# Mutating a nanobody against an XRE family antidote protein

The target was the XRE family plasmid maintenance system antidote protein from Paludibacter propionicigenes.

Target sequence: METFANNIIPFSPTHSGEILRDEIEFINISQRKLATQMGVSYTALNEILNLKRSVSVEFALRVEAVLGLEAEMLMNMQSRYNIQIARTDKTSMQQINRIDSVI

Starting nanobody, numbered sequentially: QVQLVESGGGLVQAGGSLRLSCTASGRTSDLRRTAWFRQAPGKEREFLATVLYRSGFTYYMDSVKGRFTISRDKGKNTVYLQMDSLKPEDTAVYYCTARDRRDPRTAYWGQGTQVTVSS

Computed backbone of the complex, before any changes:
Amino acid sequence: METFANNIIPFSPTHSGEILRDEIEFINISQRKLATQMGVSYTALNEILNLKRSVSVEFALRVEAVLGLEAEMLMNMQSRYNIQIARTDKTSMQQINRIDSVI
Amino acid sequence: QVQLVESGGGLVQAGGSLRLSCTASGRTSDLRRTAWFRQAPGKEREFLATVLYRSGFTYYMDSVKGRFTISRDKGKNTVYLQMDSLKPEDTAVYYCTARDRRDPRTAYWGQGTQVTVSS
Repeated sequence: METFANNIIPFSPTHSGEILRDEIEFINISQRKLATQMGVSYTALNEILNLKRSVSVEFALRVEAVLGLEAEMLMNMQSRYNIQIARTDKTSMQQINRIDSVI
Repeated sequence: QVQLVESGGGLVQAGGSLRLSCTASGRTSDLRRTAWFRQAPGKEREFLATVLYRSGFTYYMDSVKGRFTISRDKGKNTVYLQMDSLKPEDTAVYYCTARDRRDPRTAYWGQGTQVTVSS
């Protein structure tokens, strides 16, 4: 049991951009060339790869068309990430926690 | 060119298990990932699971998560789909697919293997 005692390994959801970055590195394509092939702006692609922007449905479908990463997988991963990040926002959660259940 | 061959399908009782294999041959050194799909009669093809070769990352659709396990034998150019707790609704033709690093827009597909789960 090496390293675990020396580091805290927090639960960390996976942003879809992390998977896309792994595939880009493996196939050795530049971000600019990929953006051109996908028909998206370089800025949109770069922000997703740097986890600054969420993957939209249209973006996921363009990734699927060019790289074959299934859009359903990308969207499910992105949704899980977005929810988990939102749950760590204390201000938003304080407001949400005041809401009474109707069931 | 890459050729994919699925095997391991068959008839099994509900609650049983099967292990499907997908063996790649040809120019396989450039493969970057493998995925499993299935198609039941009269239905659209359904994505089930994938494994990314560089990171080893695996992903499963909710319909099979916890019951199916994808794994890879790099030395044999083979990807497996272990299917446990099988249900009659899992009855379908199962296909493996792969993407080539050099031609990521083109998918290679196997011929499919029939899985039939009886109640």

All structures and binding outcomes here were predicted by computation, not measured.

1. The first mutant combined R to G at position 33, T to A at 50 and R to F at 54. R33 had formed a salt bridge with target E70, R54 had bridged target D22 and E25, and T50 had grazed target M73. Predicted binding got much worse, and no reliable pose emerged. Lost charge pairs may have contributed, but the three effects could not be separated.

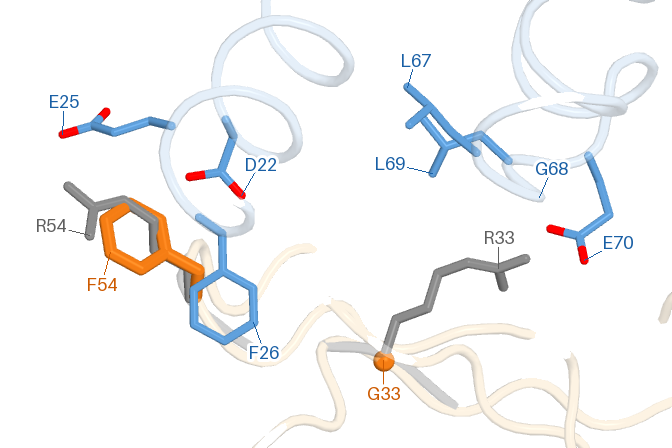
R to F at 54 and R to G at 33, overlaid on the parent pose, with old side chains gray, new ones orange and target residues, including D22, E25 and E70, blue. The close-ups each come from a single predicted structure, whose polar contacts are dashed; a bond that most other predictions lack is treated as absent in the text.

2. R to A at position 54 shortened the CDR2 arginine that paired with target D22 and E25 and lay against F26. This made the nanobody a worse predicted binder. Alanine still touched target F26, and contacts appeared elsewhere, but these apparently could not replace two salt bridges.

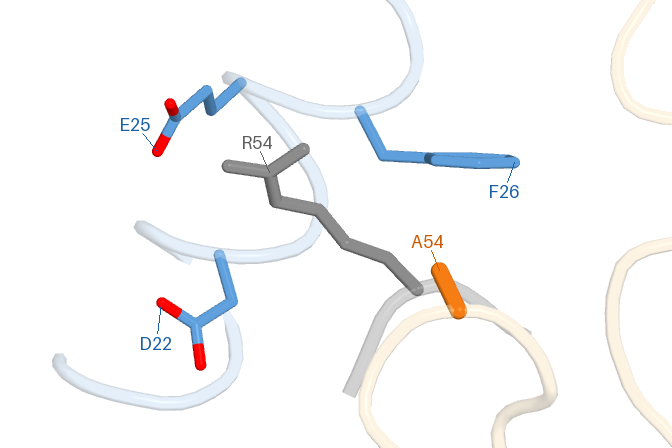
R to A at 54, beside target D22, E25 and F26.

3. Y to L at position 59 replaced a CDR2 tyrosine that rested on target M73 and M77 and hydrogen-bonded to N76. In the prediction, this mutant badly underperformed the parent sequence and had no dependable pose. Leucine is hydrophobic too, but lacks the ring and hydroxyl that probably suited this patch.

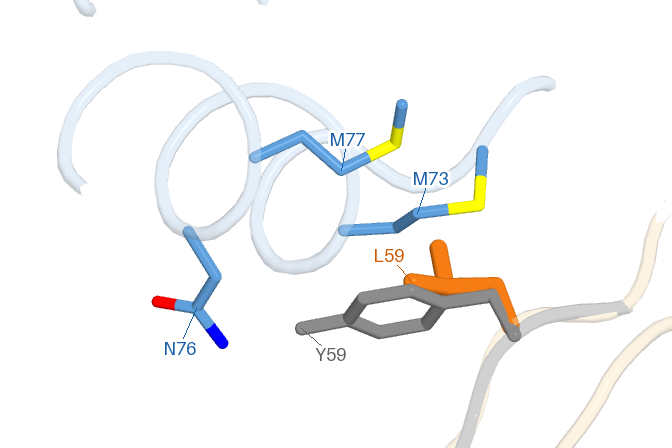
Y to L at 59, overlaid on the parent pose near target M73, N76 and M77.

4. L to A at position 31 trimmed a CDR1 residue that only brushed target F26. With alanine in place, predicted binding fell and the pose became uncertain. So faint a contact does not explain the drop, though leucine may have supported the loop's shape.

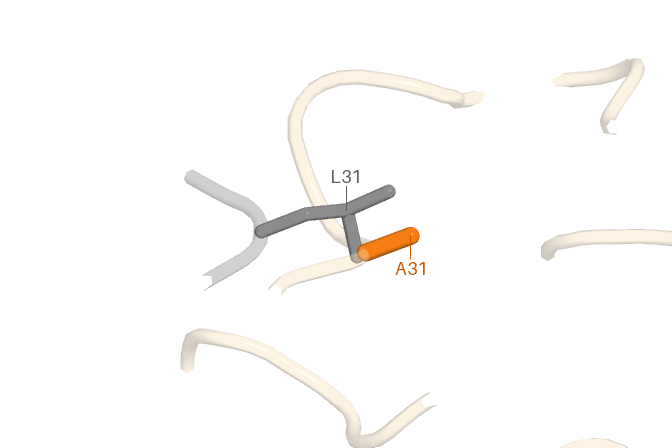
L to A at 31, with no target residue near enough to draw.

5. This mutant carried L to F at position 52, R to A at 54 and R to F at 105. L52 had touched target E23, R54 had held its two salt bridges, and R105 had touched target V66. It was a better predicted binder and became the parent sequence. F52 reached target I19, L69 and M73 as well as E23, while F105 spread across target I29, Q37, V66 and L67. Binder R99 also gained hydrogen bonds to the target backbone. Broader hydrophobic packing plausibly outweighed the cost of A54.

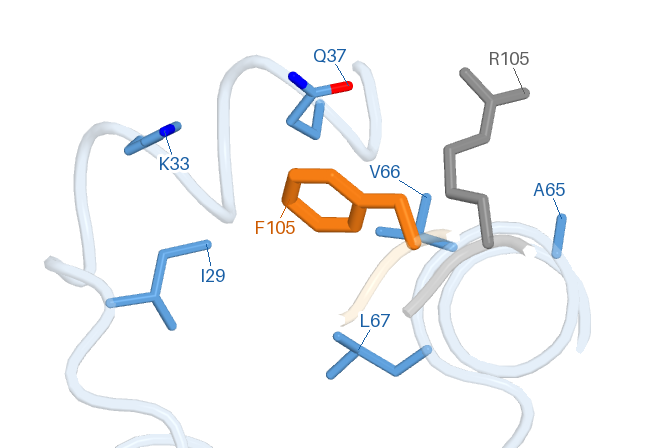
R to F at 105, among target I29, Q37, V66 and L67.

6. F to R at position 105 put arginine back where the CDR3 ring had covered target I29, Q37, V66 and L67. The mutant was predicted to bind more weakly than the parent sequence. Arginine retained only target V66. This reversal isolated a benefit of F105, probably because a ring suits that largely nonpolar surface better than a charge does.

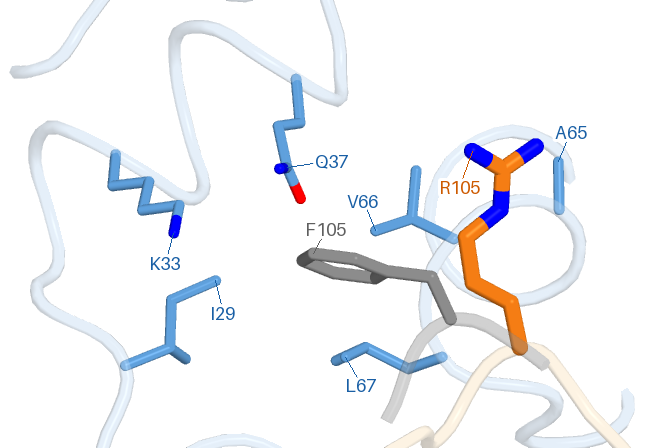
F to R at 105, among target I29, Q37, V66 and L67.

7. R to K at position 32 altered a CDR1 residue that bridged target E23, touched F26 and I27, and hydrogen-bonded to the L67 backbone. Modelled binding got worse. Lysine kept the salt bridge and packing but lost the backbone bond, suggesting that arginine's forked tip served two partners at once.

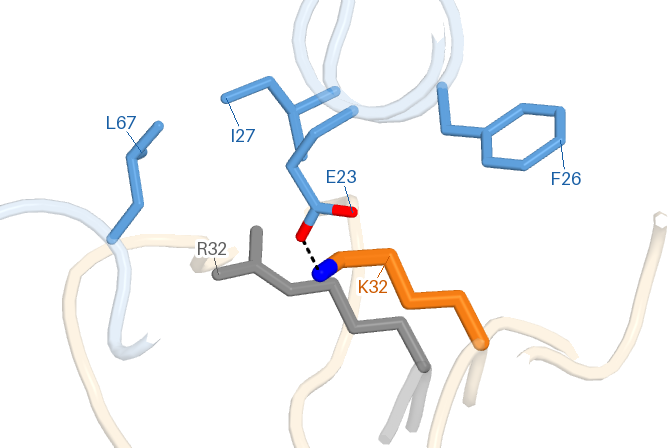
R to K at 32, with target E23, F26, I27 and L67.

8. R to T at position 99 shortened a CDR3 residue that hydrogen-bonded to the target backbone at V66 and L67 and lay against L67 and G68. The mutation made predicted binding far worse. Threonine scarcely reached target L67, and the nanobody shifted, as though it had lost an anchor.

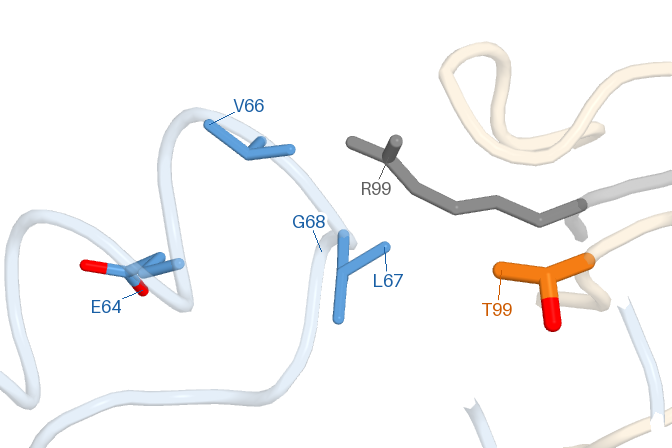
R to T at 99, near target V66, L67 and G68.

9. F to Y at position 52 added a hydroxyl to the ring nestled among target I19, E23, L69 and M73. This mutant fell far behind the parent sequence in computed binding. Tyrosine kept the same neighbours, although binder F105 lost target L67. The contacts explain little here, but burying a polar group in a mostly greasy pocket may have been costly.

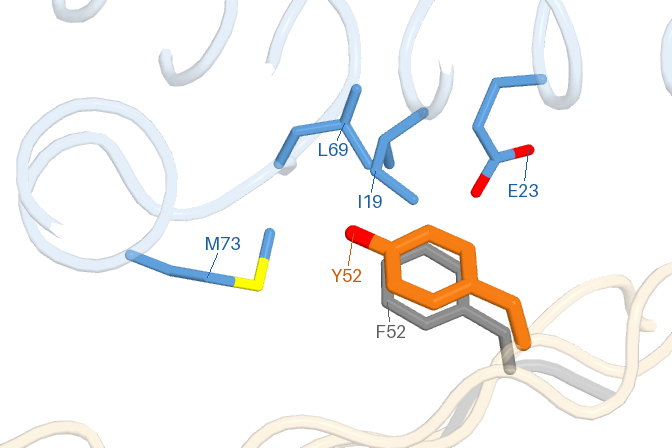
F to Y at 52, among target I19, E23, L69 and M73.

10. Y to S at position 59 removed the ring that sat on target M73 and M77 beside N76. With serine in place, predicted binding fell steeply, leaving no trustworthy pose. A hydroxyl evidently was not enough without tyrosine's reach and packing surface.

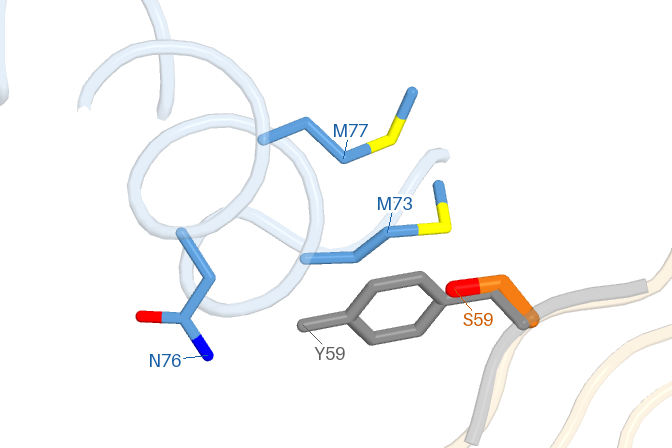
Y to S at 59, overlaid on the parent pose near target M73, N76 and M77.

11. R to E at position 101 reversed the charge of a CDR3 residue lying against target F26 and I27. The mutant was a far worse predicted binder and could not be placed reliably. Target D22, E23 and E25 make that stretch acidic, so another negative charge may have been repelled.

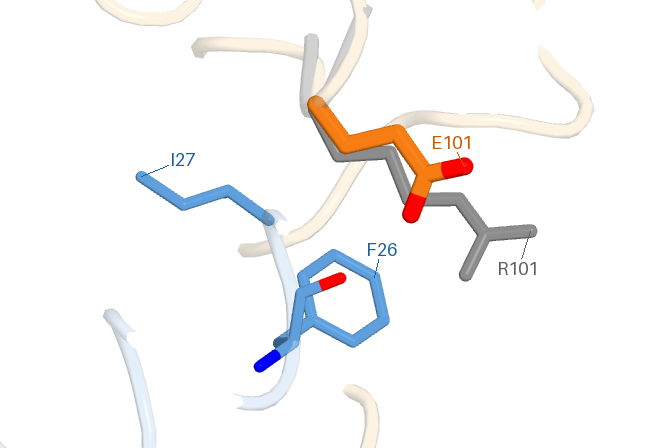
R to E at 101, beside target F26 and I27.

12. Next came L to R at position 31, Y to L at 59 and F to M at 105. L31 had skimmed target F26, Y59 had covered target M73 and M77, and F105 had occupied the patch around target V66. The mutant was predicted to bind much more weakly, with no settled pose. L59 had been damaging alone and might account for this, leaving the other two mutations unjudged.

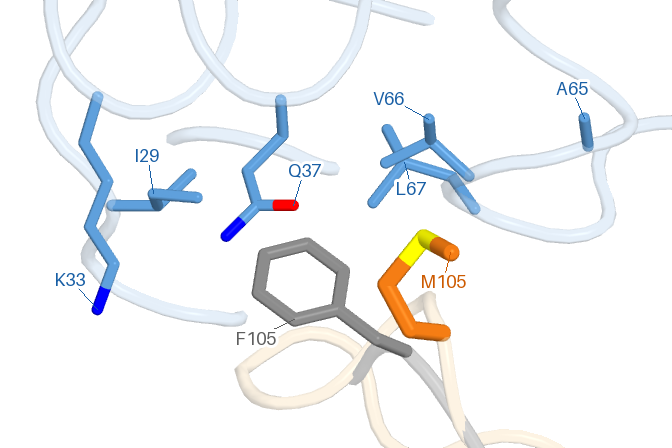
F to M at 105, overlaid on the parent pose near target I29, Q37, V66 and L67.

13. F to M at position 57 came with Y to T at 59 and R to T at 101. The old residues had touched target I19 and M77; M73, N76 and M77; and F26 and I27, respectively. Predicted binding got far worse, and no convincing complex formed. Losing Y59 was again a plausible cause, though any of the three could have contributed.

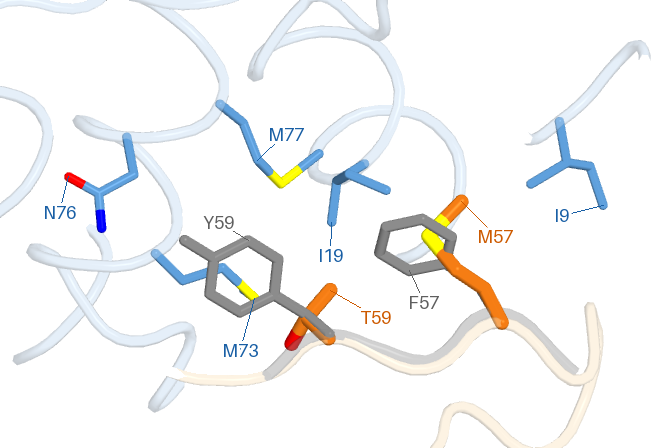
Y to T at 59 and F to M at 57, overlaid on the parent pose near target I19, M73, N76 and M77.

14. P to I at position 104 replaced a CDR3 proline that touched target I27. It made the nanobody a better predicted binder and joined the parent sequence. Isoleucine contacted both target I27 and L67. A fuller hydrophobic fit probably outweighed losses nearby, including binder R99's hydrogen bond to target V66.

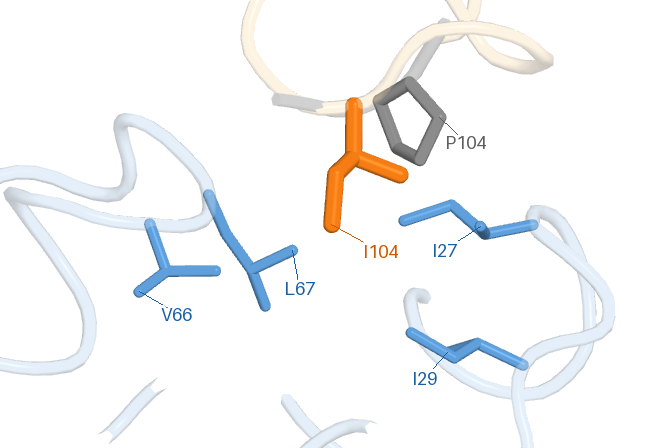
P to I at 104, with target I27, I29, V66 and L67.

15. R to M at position 33 exchanged a CDR1 arginine that bridged target E70, touched L69 and hydrogen-bonded to the G68 backbone. The mutant outperformed the parent sequence in predicted binding and took its place. Methionine simply rested on target G68, so the contacts do not explain the gain. Perhaps arginine's polar bonds had not repaid the cost of shedding water.

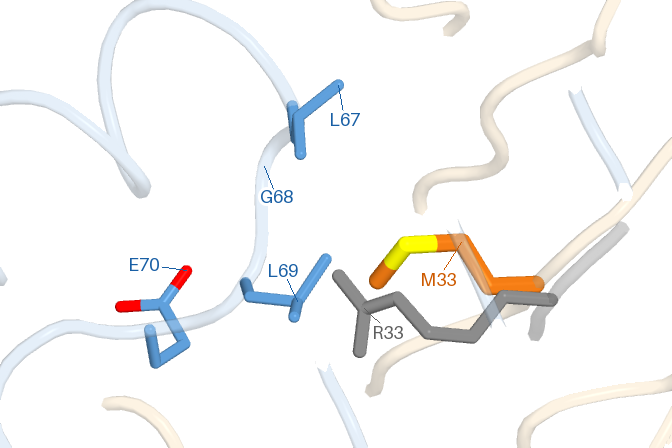
R to M at 33, beside target G68, L69 and E70.

16. A to V at position 54 enlarged the small residue touching target F26. With valine in place, predicted binding dropped sharply. That contact survived, but binder R32, R101 and I104 each lost an interaction. Size alone seems an unlikely cause, since arginine had beaten alanine here. Valine's branching near the backbone may instead have disturbed the loop.

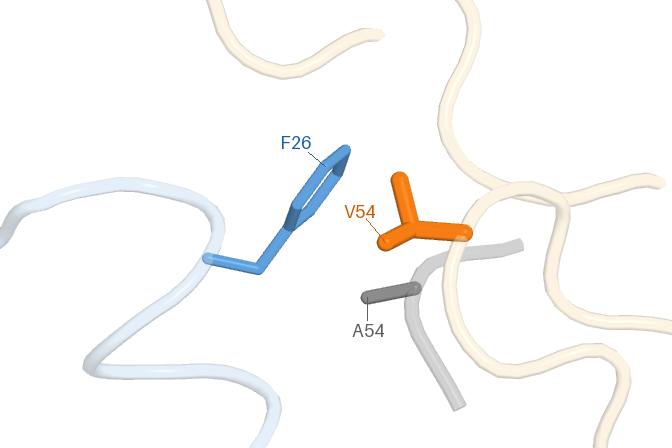
A to V at 54, beside target F26.

17. This mutant combined M to A at position 33, Y to M at 53 and R to K at 99. M33 had touched target G68, Y53 had grazed target F26, and R99 had lain on target L67 and G68. It was a far worse predicted binder than the parent sequence. A33 and M53 made no consistent contact, while K99 bonded to the target's G68 backbone and bridged E70. The new charge pair apparently could not offset the losses, though no single mutation could be blamed.

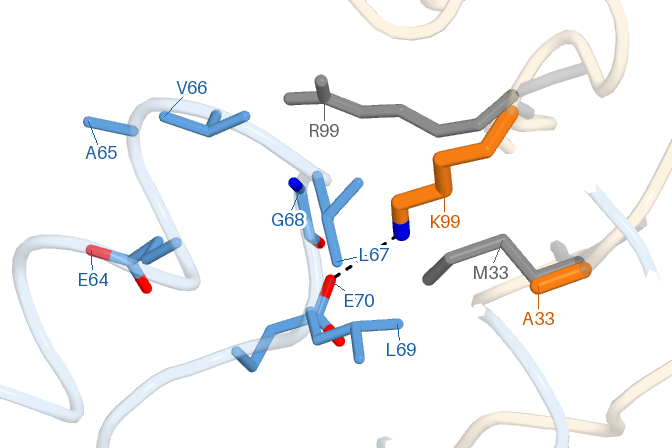
R to K at 99 and M to A at 33, near target L67, G68 and E70.

The best design was mutant 15, predicted to bind far better than the starting nanobody and modelled with a confident interface. It carried R to M at 33, L to F at 52, R to A at 54, P to I at 104 and R to F at 105.

Final sequence: QVQLVESGGGLVQAGGSLRLSCTASGRTSDLRMTAWFRQAPGKEREFLATVFYASGFTYYMDSVKGRFTISRDKGKNTVYLQMDSLKPEDTAVYYCTARDRRDIFTAYWGQGTQVTVSS

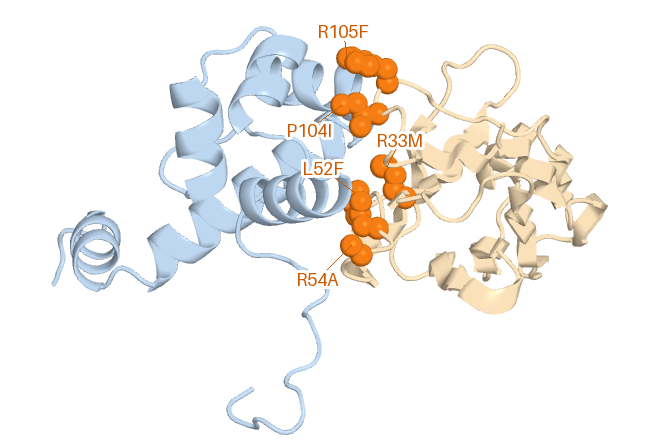
The final complex, with the target pale blue, the binder pale orange and side chains changed from the start as orange spheres.

The predictions favored a binder that covered the target's hydrophobic patches. In CDR2, that meant F52 among target I19, L69 and M73, and Y59 against target M73, N76 and M77, with binder F57 alongside. In CDR3, it meant nonpolar I104 and F105 around target I27, V66 and L67. Methionine was preferred at binder position 33, even at the price of a salt bridge.

They also favored keeping binder L31, R32 for target E23 and the L67 backbone, R99 against target L67 and G68, and R101 beside target F26. Binder A54 was carried along but never shown to help. The binder changes they disfavored were tyrosine at 52, valine at 54, lysine at 32, threonine at 99, glutamate at 101 and every tested replacement of Y59.